# Shaping a minibinder for phosphoglycolate phosphatase

The target is phosphoglycolate phosphatase from Hydrogenothermaceae, possibly a single domain of it: MRHLELYIFDLDGTLLDSGKDIALAANYAFEKLNLKTFSEEEIISKVGYGAKKLIEDLIPEYPQEIKDKALEYFKEFYYSNPVIYSKLYDGAEETLKKLKELSKKVAVVTNKYEALSTEILKKLNVIDYIDLVVGADTTSEKKPHPLPVFYTLEKLKSDKDKSIIIGDSETDVLTGKNAGIKTALVLQGYGNKDLALSLNPDYVLDSLKFI

The starting binder has 63 residues: SLEEELKEKTKRLNDIYDRGEKYREASGDKEGREKFLEIMQEYPELAKEYYKVWLEYIKELRQ

Modelled complex:
């Protein structure tokens, strides 16, 4: 990994232990609509493809109008309460600091909205280690489409062959393979490890400390 | 136009992923994972074509 120059991190499940806050925002939305709520575990199991997909997967039996309203309440709550329980994974801050000290380029590419992602990183005091934040709404496509990575490469003037994407789920391994960059799977977070491993990531890490 | 080409290629990329999606959901078993991986093998070459067009598109926007 020493020859790499651009490090692209997923947020939820990789840098950020955010499952509890996501669950809180989702259940707030469902309560506002007088719908059933879900356990934290159930909600976390569906994280990784963005808030719209999360809600659609949790309440598939409801009309699209209800799903759209739930997403609206989800965003309202989460933007007003960006950090209640969220914290960085062990080793996340140390790794970001190390990469900055080594003059490496660091980006976050997430299916979370850009403004929310940026605000969370500011509140957790790590935004200054990050050269670019690319959210679900930053480009016209989101992961696993490779455009968020292509956009990052262009904005940070980086070469594919010296770039890596690091995440906890199959979404990140797919995105990296789709973009033609190196991939690292971190064995923490929320992702389906069986599927992610079967995609043959270039690196498998027990934690961010080993970057 | 380059923008129209990008939209067409995104539709084709999304069509590949959408075909794979039901097998991704069944990826808890080996057969589902293998079928998903087989379908996704179609994706990288089209993604290379997308990238070439996208690079030209952003050069055009800078002018």
């Amino acid at each position: 990994m020493r020859h790499l120059e651009l490090y692209i991190f997923d947020l939820d499940g990789t840098l950020l232990d955010s499952g509890k806050d996501i669950a809180l925002a989702a259940n707030y939305a469902f309560e506002k609509l007088n719908l059933k709520t879900f356990s934290e575990e159930e909600i976390i199991s569906k994280v990784g493809y963005g808030a719209k997909k999360l809600i659609e997967d949790l309440i598939p039996e409801y009309p699209q109008e209800i799903k759209d309203k739930a997403l609206e309440y989800f965003k309202e709550f989460y933007y007003s309460n960006p950090v209640i329980y969220s914290k960085l994974y062990d080793g996340a801050e140390e790794t970001l600091k190390k990469l900055k000290e080594l003059s490496k380029k660091v980006a976050v590419v997430t299916n979370k909205y850009e403004a929310l992602s940026t605000e969370i990183l500011k509140k957790l005091n790590v935004i200054d280690y990050i050269d670019l934040v690319v959210g679900a709404d930053t480009t016209s496509e989101k992961k696993p489409h490779p455009l968020p990575v292509f956009y990052t490469l262009e904005k940070l003037k980086s070469d594919k062959d010296k770039s890596i994407i690091i995440g906890d789920s199959e979404t990140d391994v797919l995105t990296g393979k789709n973009a033609g960059i190196k991939t690292a799977l971190v064995l923490q977070g929320y992702g389906n490890k069986d599927l992610a491993l079967s995609l043959n990531p270039d690196y498998v890490l027990d934690s961010l400390k080993f970057i | 136009s380059l923008e129209e080409e990008l939209k067409e290629k995104t539709k084709r990329l999304n069509d590949i992923y959408d075909r794979g999606e039901k097998y991704r959901e069944a990826s808890g078993d080996k057969e589902g994972r293998e079928k998903f991986l087989e379908i996704m093998q179609e994706y990288p070459e089209l993604a290379k074509e997308y990238y070439k067009v996208w690079l030209e598109y952003i050069k055009e926007l800078r002018q």

The site offers nonpolar patches around target Leu147 and Phe150 and around Leu174, Leu195 and Leu199. Between them lie Pro144 and His145, and nearby are charged residues such as Lys53, Glu154 and Glu170. The binder covers this surface with two helices joined by a loop.

All structures and binding effects here are computed; no binder has been made or tested. Each design carries substitutions in the parent sequence, the best binder so far, and is compared with it.

## Design 1: p.Glu21Leu

Binder Glu21, in helix 1, forms a salt bridge with target Lys53. With leucine there, predicted affinity is about the same, so the parent stays. Leucine only grazes Lys53, which suggests that this charge pair contributes little.

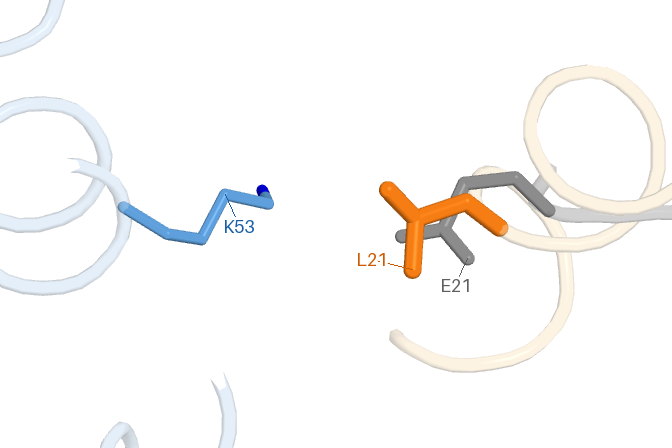
The p.Glu21Leu substitution beside target Lys53, with the old side chain gray, the new one orange and target residues blue. In every panel, a dashed line is a polar contact in that particular model; some don't hold up in repeat predictions, and the text doesn't count them.

## Design 2: p.Leu13Ala and p.Arg24Leu

In helix 1, binder Leu13 rests against target His145. Binder Arg24 lies on target Tyr49 and Leu195 and pairs with Glu170, despite the nearby positive charge of Lys53.

The substitutions are predicted to impair binding severely and are dropped. Alanine hardly reaches His145, and leucine keeps only Leu195. Lost packing, the lost salt bridge or both could be responsible.

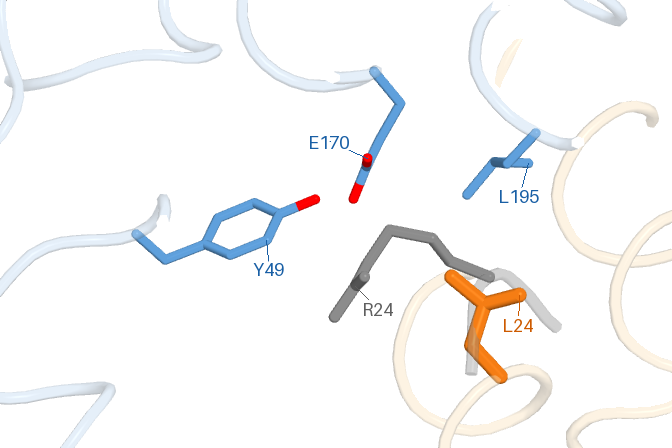
The p.Arg24Leu substitution with target Tyr49, Glu170 and Leu195.

## Design 3: p.Tyr50Arg

Binder Tyr50, in helix 2, sits against the rings of target His145 and Phe150. The arginine variant is far less likely to bind, by the model, and is discarded. It has no reliable placement on the target. A flexible, charged side chain is probably a poor replacement for a flat ring on this surface.

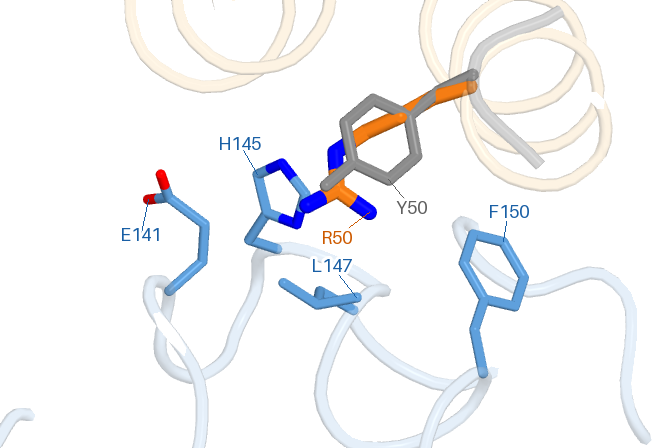
The p.Tyr50Arg variant laid onto the parent's pose, with target Glu141, His145, Leu147 and Phe150.

## Design 4: p.Tyr51Met

Next door, binder Tyr51 touches target Phe150 and Lys160. Predicted affinity decreases with methionine, so tyrosine stays. Methionine keeps Phe150 but lets go of Lys160, though that alone does not establish the cause.

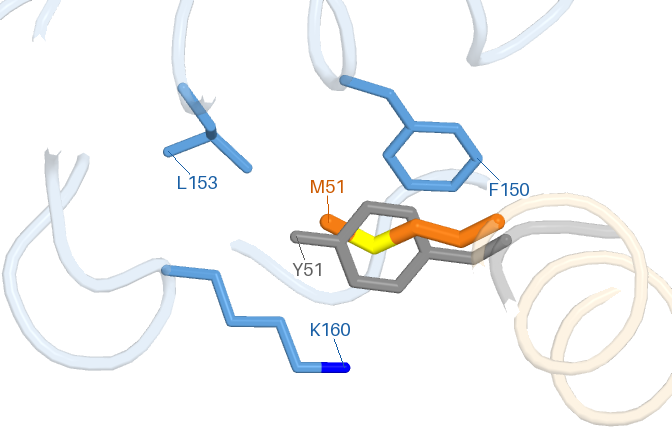
The p.Tyr51Met substitution with target Phe150, Leu153 and Lys160.

## Design 5: p.Tyr51Arg

Here arginine replaces the same tyrosine, the partner of target Phe150 and Lys160. Predicted binding is essentially unchanged, and the parent is kept.

Arginine also holds only Phe150, so losing Lys160 cannot by itself explain the methionine result. Binder Arg33 gains a contact with target Asp194, but the contacts give no clear reason for the difference.

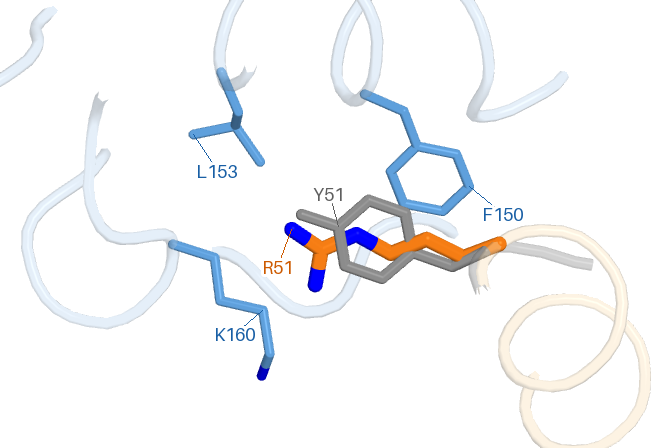
The p.Tyr51Arg substitution with target Phe150, Leu153 and Lys160.

## Design 6: p.Met40Tyr and p.Trp54Ile

In helix 2, binder Met40 touches target Leu174, while binder Trp54 spreads across target Leu147, Phe150, Tyr151 and Glu154.

Predicted affinity falls sharply, and neither substitution is kept. The model finds no dependable binding position. Tyrosine may crowd Leu174, or isoleucine may cover too little of the tryptophan's patch.

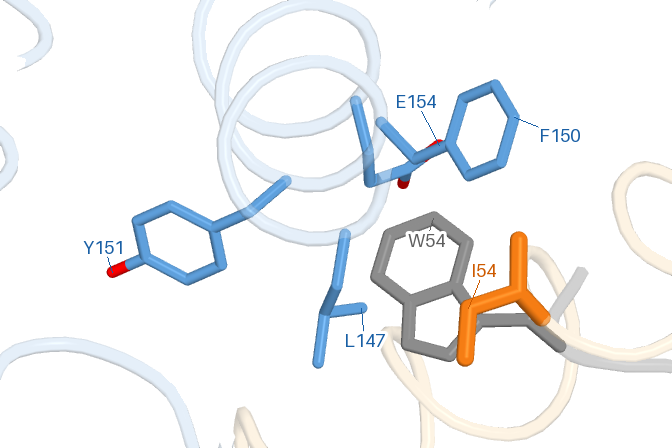
The p.Trp54Ile substitution with target Leu147, Phe150, Tyr151 and Glu154.

## Design 7: p.Glu21Tyr and p.Tyr50His

These substitutions replace the binder's partner for target Lys53 and its ring against target His145 and Phe150. By the model, the result is much less likely to bind, and it is set aside.

Its placement is uncertain. Since position 21 tolerates leucine, the smaller, more polar ring at 50 is the likelier cause, although a bulky tyrosine at 21 could also interfere.

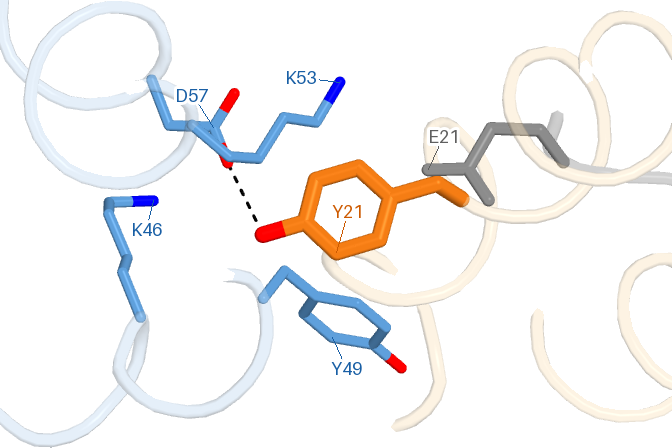
The p.Glu21Tyr substitution with target Lys46, Tyr49, Lys53 and Asp57.

## Design 8: p.Tyr50Phe and p.Tyr51Phe

Both binder tyrosines lose their hydroxyl groups. They share target Phe150, with Tyr50 also touching His145 and Tyr51 touching Lys160.

The pair is predicted to impair binding, so the parent stands. Yet the rings keep all their partners, Phe50 adds target Leu147, and binder Arg33 reaches target Asp194. The contacts do not explain the decline; one or both hydroxyls may suit a partly water-exposed setting.

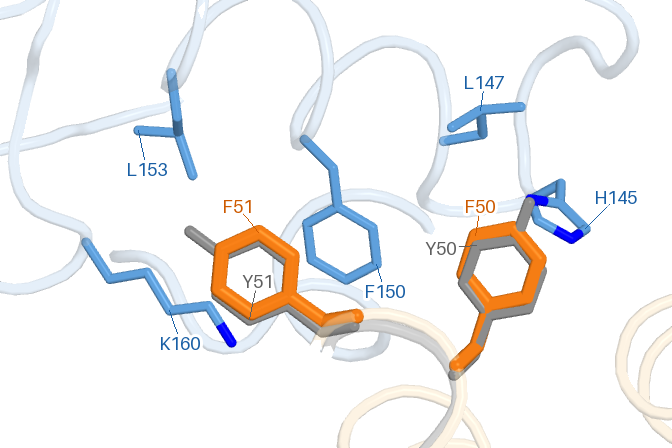
The p.Tyr50Phe and p.Tyr51Phe substitutions with target His145, Leu147, Phe150, Leu153 and Lys160.

## Design 9: p.Tyr17Trp and p.Trp54Phe

Binder Tyr17, in helix 1, touches only target Pro144. Binder Trp54 covers target Leu147, Phe150, Tyr151 and Glu154. Predicted affinity increases, and this design becomes the parent sequence.

Trp17 spans target Tyr49, Pro144 and Leu174, while Phe54 gives up only Tyr151. Binder Glu25 also gains a salt bridge to target Lys53. The larger ring at 17 plausibly fills spare room, but neither substitution is tried alone, so the credit belongs to the pair.

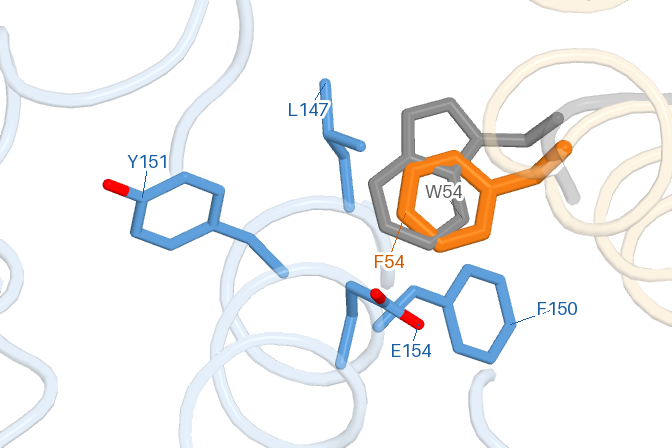
The p.Trp54Phe substitution with target Leu147, Phe150, Tyr151 and Glu154.

## Design 10: p.Arg24Gln and p.Phe54Leu

In this parent, binder Arg24 lies on target Tyr49 and pairs with Glu170. Binder Phe54 meets target Leu147, Phe150 and Glu154.

A large drop in predicted affinity rules the design out. Gln24 touches only target Leu195, and Leu54 only Phe150. Losing the charge pair, the ring's broad coverage or both probably accounts for it.

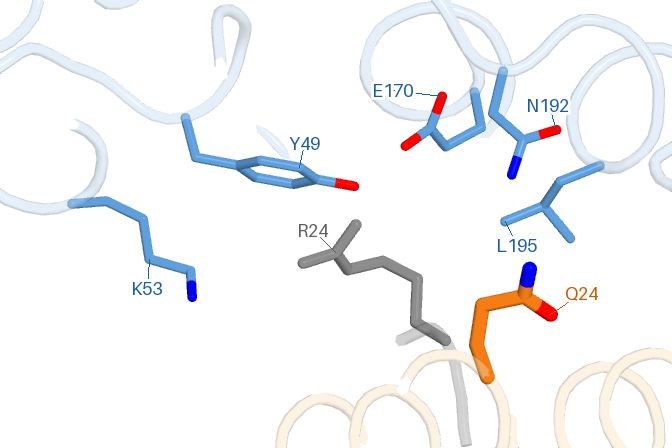
The p.Arg24Gln substitution with target Tyr49, Lys53, Glu170, Asn192 and Leu195.

## Design 11: p.Arg24Lys and p.Tyr50Gln

Lysine replaces the binder arginine that meets target Tyr49 and Glu170, and glutamine replaces the tyrosine on target His145 and Phe150.

This binder is far less likely to bind, by the model, and is not kept. No trustworthy pose emerges. Removing the ring at 50 could be enough, as design 3 suggests, so whether lysine can serve at 24 remains open.

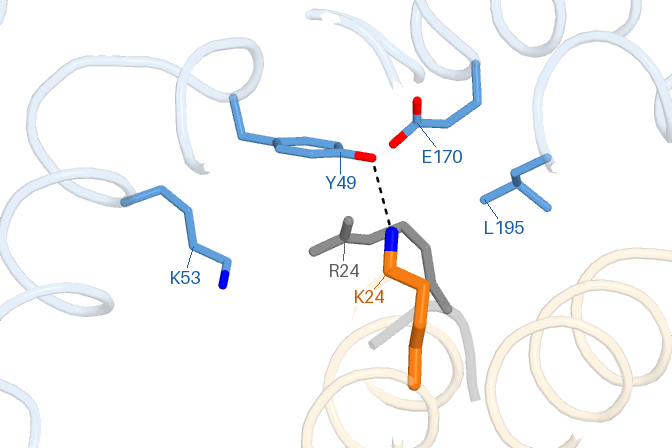
The p.Arg24Lys substitution with target Tyr49, Lys53, Glu170 and Leu195.

## Design 12: p.Phe36Leu

Binder Phe36, in helix 2, bridges target Leu174 and Leu195. Leucine is predicted to impair binding greatly, so phenylalanine remains.

Leu36 reaches only Leu195. The salt bridge from binder Arg24 to target Glu170 also disappears, as does the contact between binder Met40 and target Leu174. The ring seems to supply bulk that keeps neighboring side chains seated.

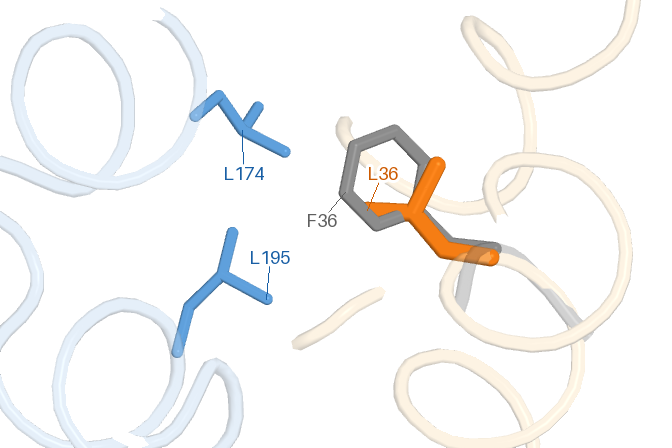
The p.Phe36Leu substitution with target Leu174 and Leu195.

## Design 13: p.Pro44Arg

Binder Pro44, in helix 2, just brushes target Lys177 and Asn178. Arginine is predicted to improve binding and joins the parent sequence.

Arg44 lies against Lys177, and binder Ala47 now meets Asn178. Binder Ser27 loses its hydrogen bond to target Asn192, and binder Tyr43 leaves target Pro146. Arginine and lysine are both positive, so the gain more likely comes from packing their long side chains, or from relieving the helix of a proline.

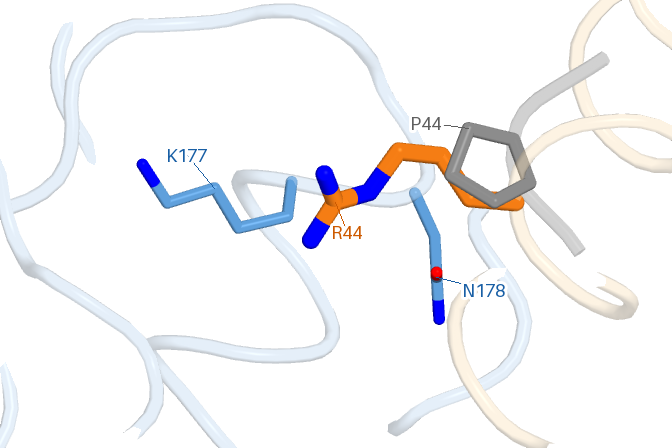
The p.Pro44Arg substitution with target Lys177 and Asn178.

## Design 14: p.Phe36Ile and p.Tyr51His

Binder Phe36 spans target Leu174 and Leu195, and binder Tyr51 contacts target Phe150 and Lys160. Predicted affinity decreases steeply, leaving the parent in place.

His51 keeps both partners and adds a hydrogen bond to Lys160. Ile36 loses both leucines and merely grazes target Leu199. Contacts shift elsewhere too, with helix 1 losing some to target Tyr49, Lys53 and Glu141. Given design 12, the missing ring at 36 is the main suspect.

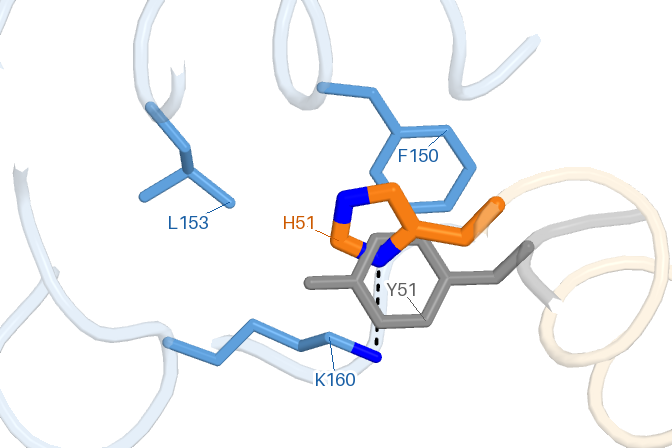
The p.Tyr51His substitution with target Phe150, Leu153 and Lys160.

## Design 15: p.Glu21Asp and p.Ile39Leu

Binder Glu21 pairs with target Lys53, whereas binder Ile39, in helix 2, has no lasting target contact. The design is about as likely to bind as the parent, by the model, and is not adopted.

Aspartate preserves the salt bridge, and Leu39 likewise has no steady partner. Binder Ser27 slips off target Leu195 and binder Phe36 off target Leu174, suggesting that neither contact is decisive alone.

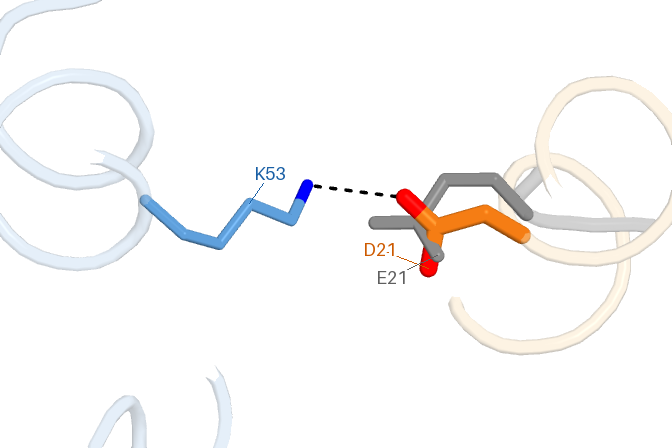
The p.Glu21Asp substitution beside target Lys53.

## Design 16: p.Ser27Leu

Binder Ser27, in the connecting loop, touches target Leu195. With leucine, predicted affinity drops substantially, and serine is retained.

Leu27 makes no persistent target contact. Binder Phe36 leaves target Leu195 and binder Ala47 leaves target Asn178, although binder Tyr43 regains target Pro146. The bulkier residue may disturb the loop and shift how the helices sit.

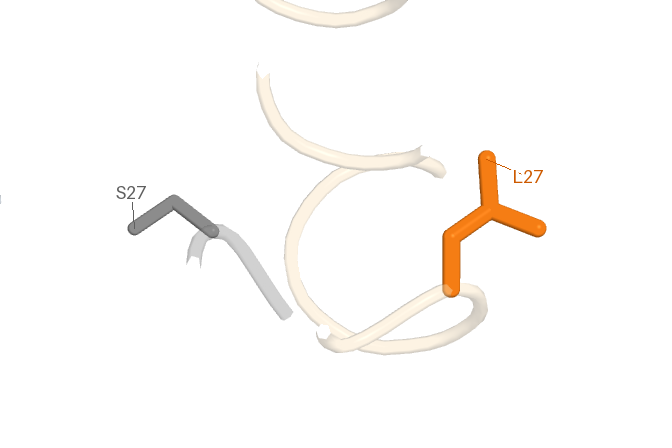
The p.Ser27Leu substitution with the old binder laid onto the new pose, and no target residue close enough to draw.

## Design 17: p.Thr10Ser

Binder Thr10, in helix 1, rests on target Glu141 and hydrogen bonds to His145. Serine leaves predicted affinity much as it is, so the parent is unchanged.

Ser10 hydrogen bonds to both residues, and binder Asn14 adds a bond to Glu141. Threonine's methyl group appears dispensable when the hydroxyl remains.

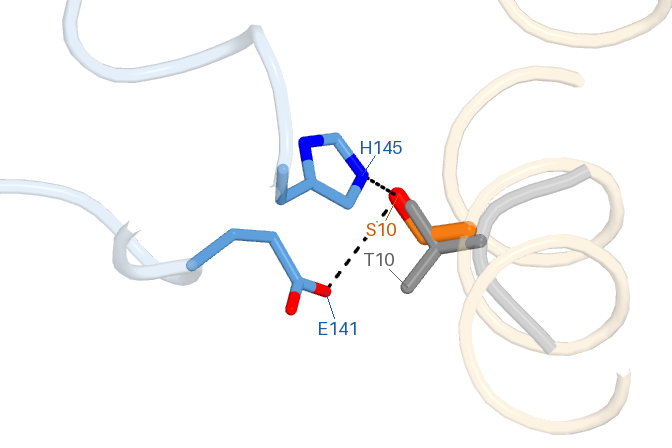
The p.Thr10Ser substitution with target Glu141 and His145.

## What this target wants

The best binder is design 13, which carries p.Tyr17Trp, p.Pro44Arg and p.Trp54Phe. It is more likely to bind than the starting sequence, by the model, and its interface is predicted with confidence.

Its sequence is: SLEEELKEKTKRLNDIWDRGEKYREASGDKEGREKFLEIMQEYRELAKEYYKVFLEYIKELRQ

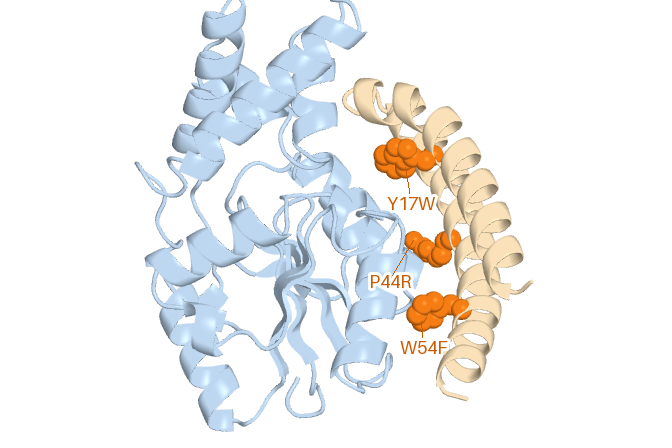
The final complex, with the target pale blue, the binder pale orange and side chains that differ from the start as orange spheres.

The predictions favor aromatic rings on the target's nonpolar patches. The clearest cases are binder Phe36 over target Leu174 and Leu195, and binder Tyr50 against target His145 and Phe150. Binder Trp17, across target Tyr49, Pro144 and Leu174, is favored together with binder Phe54 on target Leu147 and Phe150.

They also favor a long arginine in place of proline at binder position 44, beside target Lys177, and a small serine at loop position 27. Binder Arg24 opposite target Glu170 looks worth keeping, though it is never changed alone. There is more freedom at binder position 10 (threonine or serine), 21 (glutamate, aspartate or leucine) and 51 (tyrosine or arginine, with methionine disfavored).

The predictions argue against trading the rings at 36 and 50 for aliphatic or polar side chains, and against adding bulk at 27. Aliphatic residues at 54 look risky too, although that evidence comes only from paired substitutions.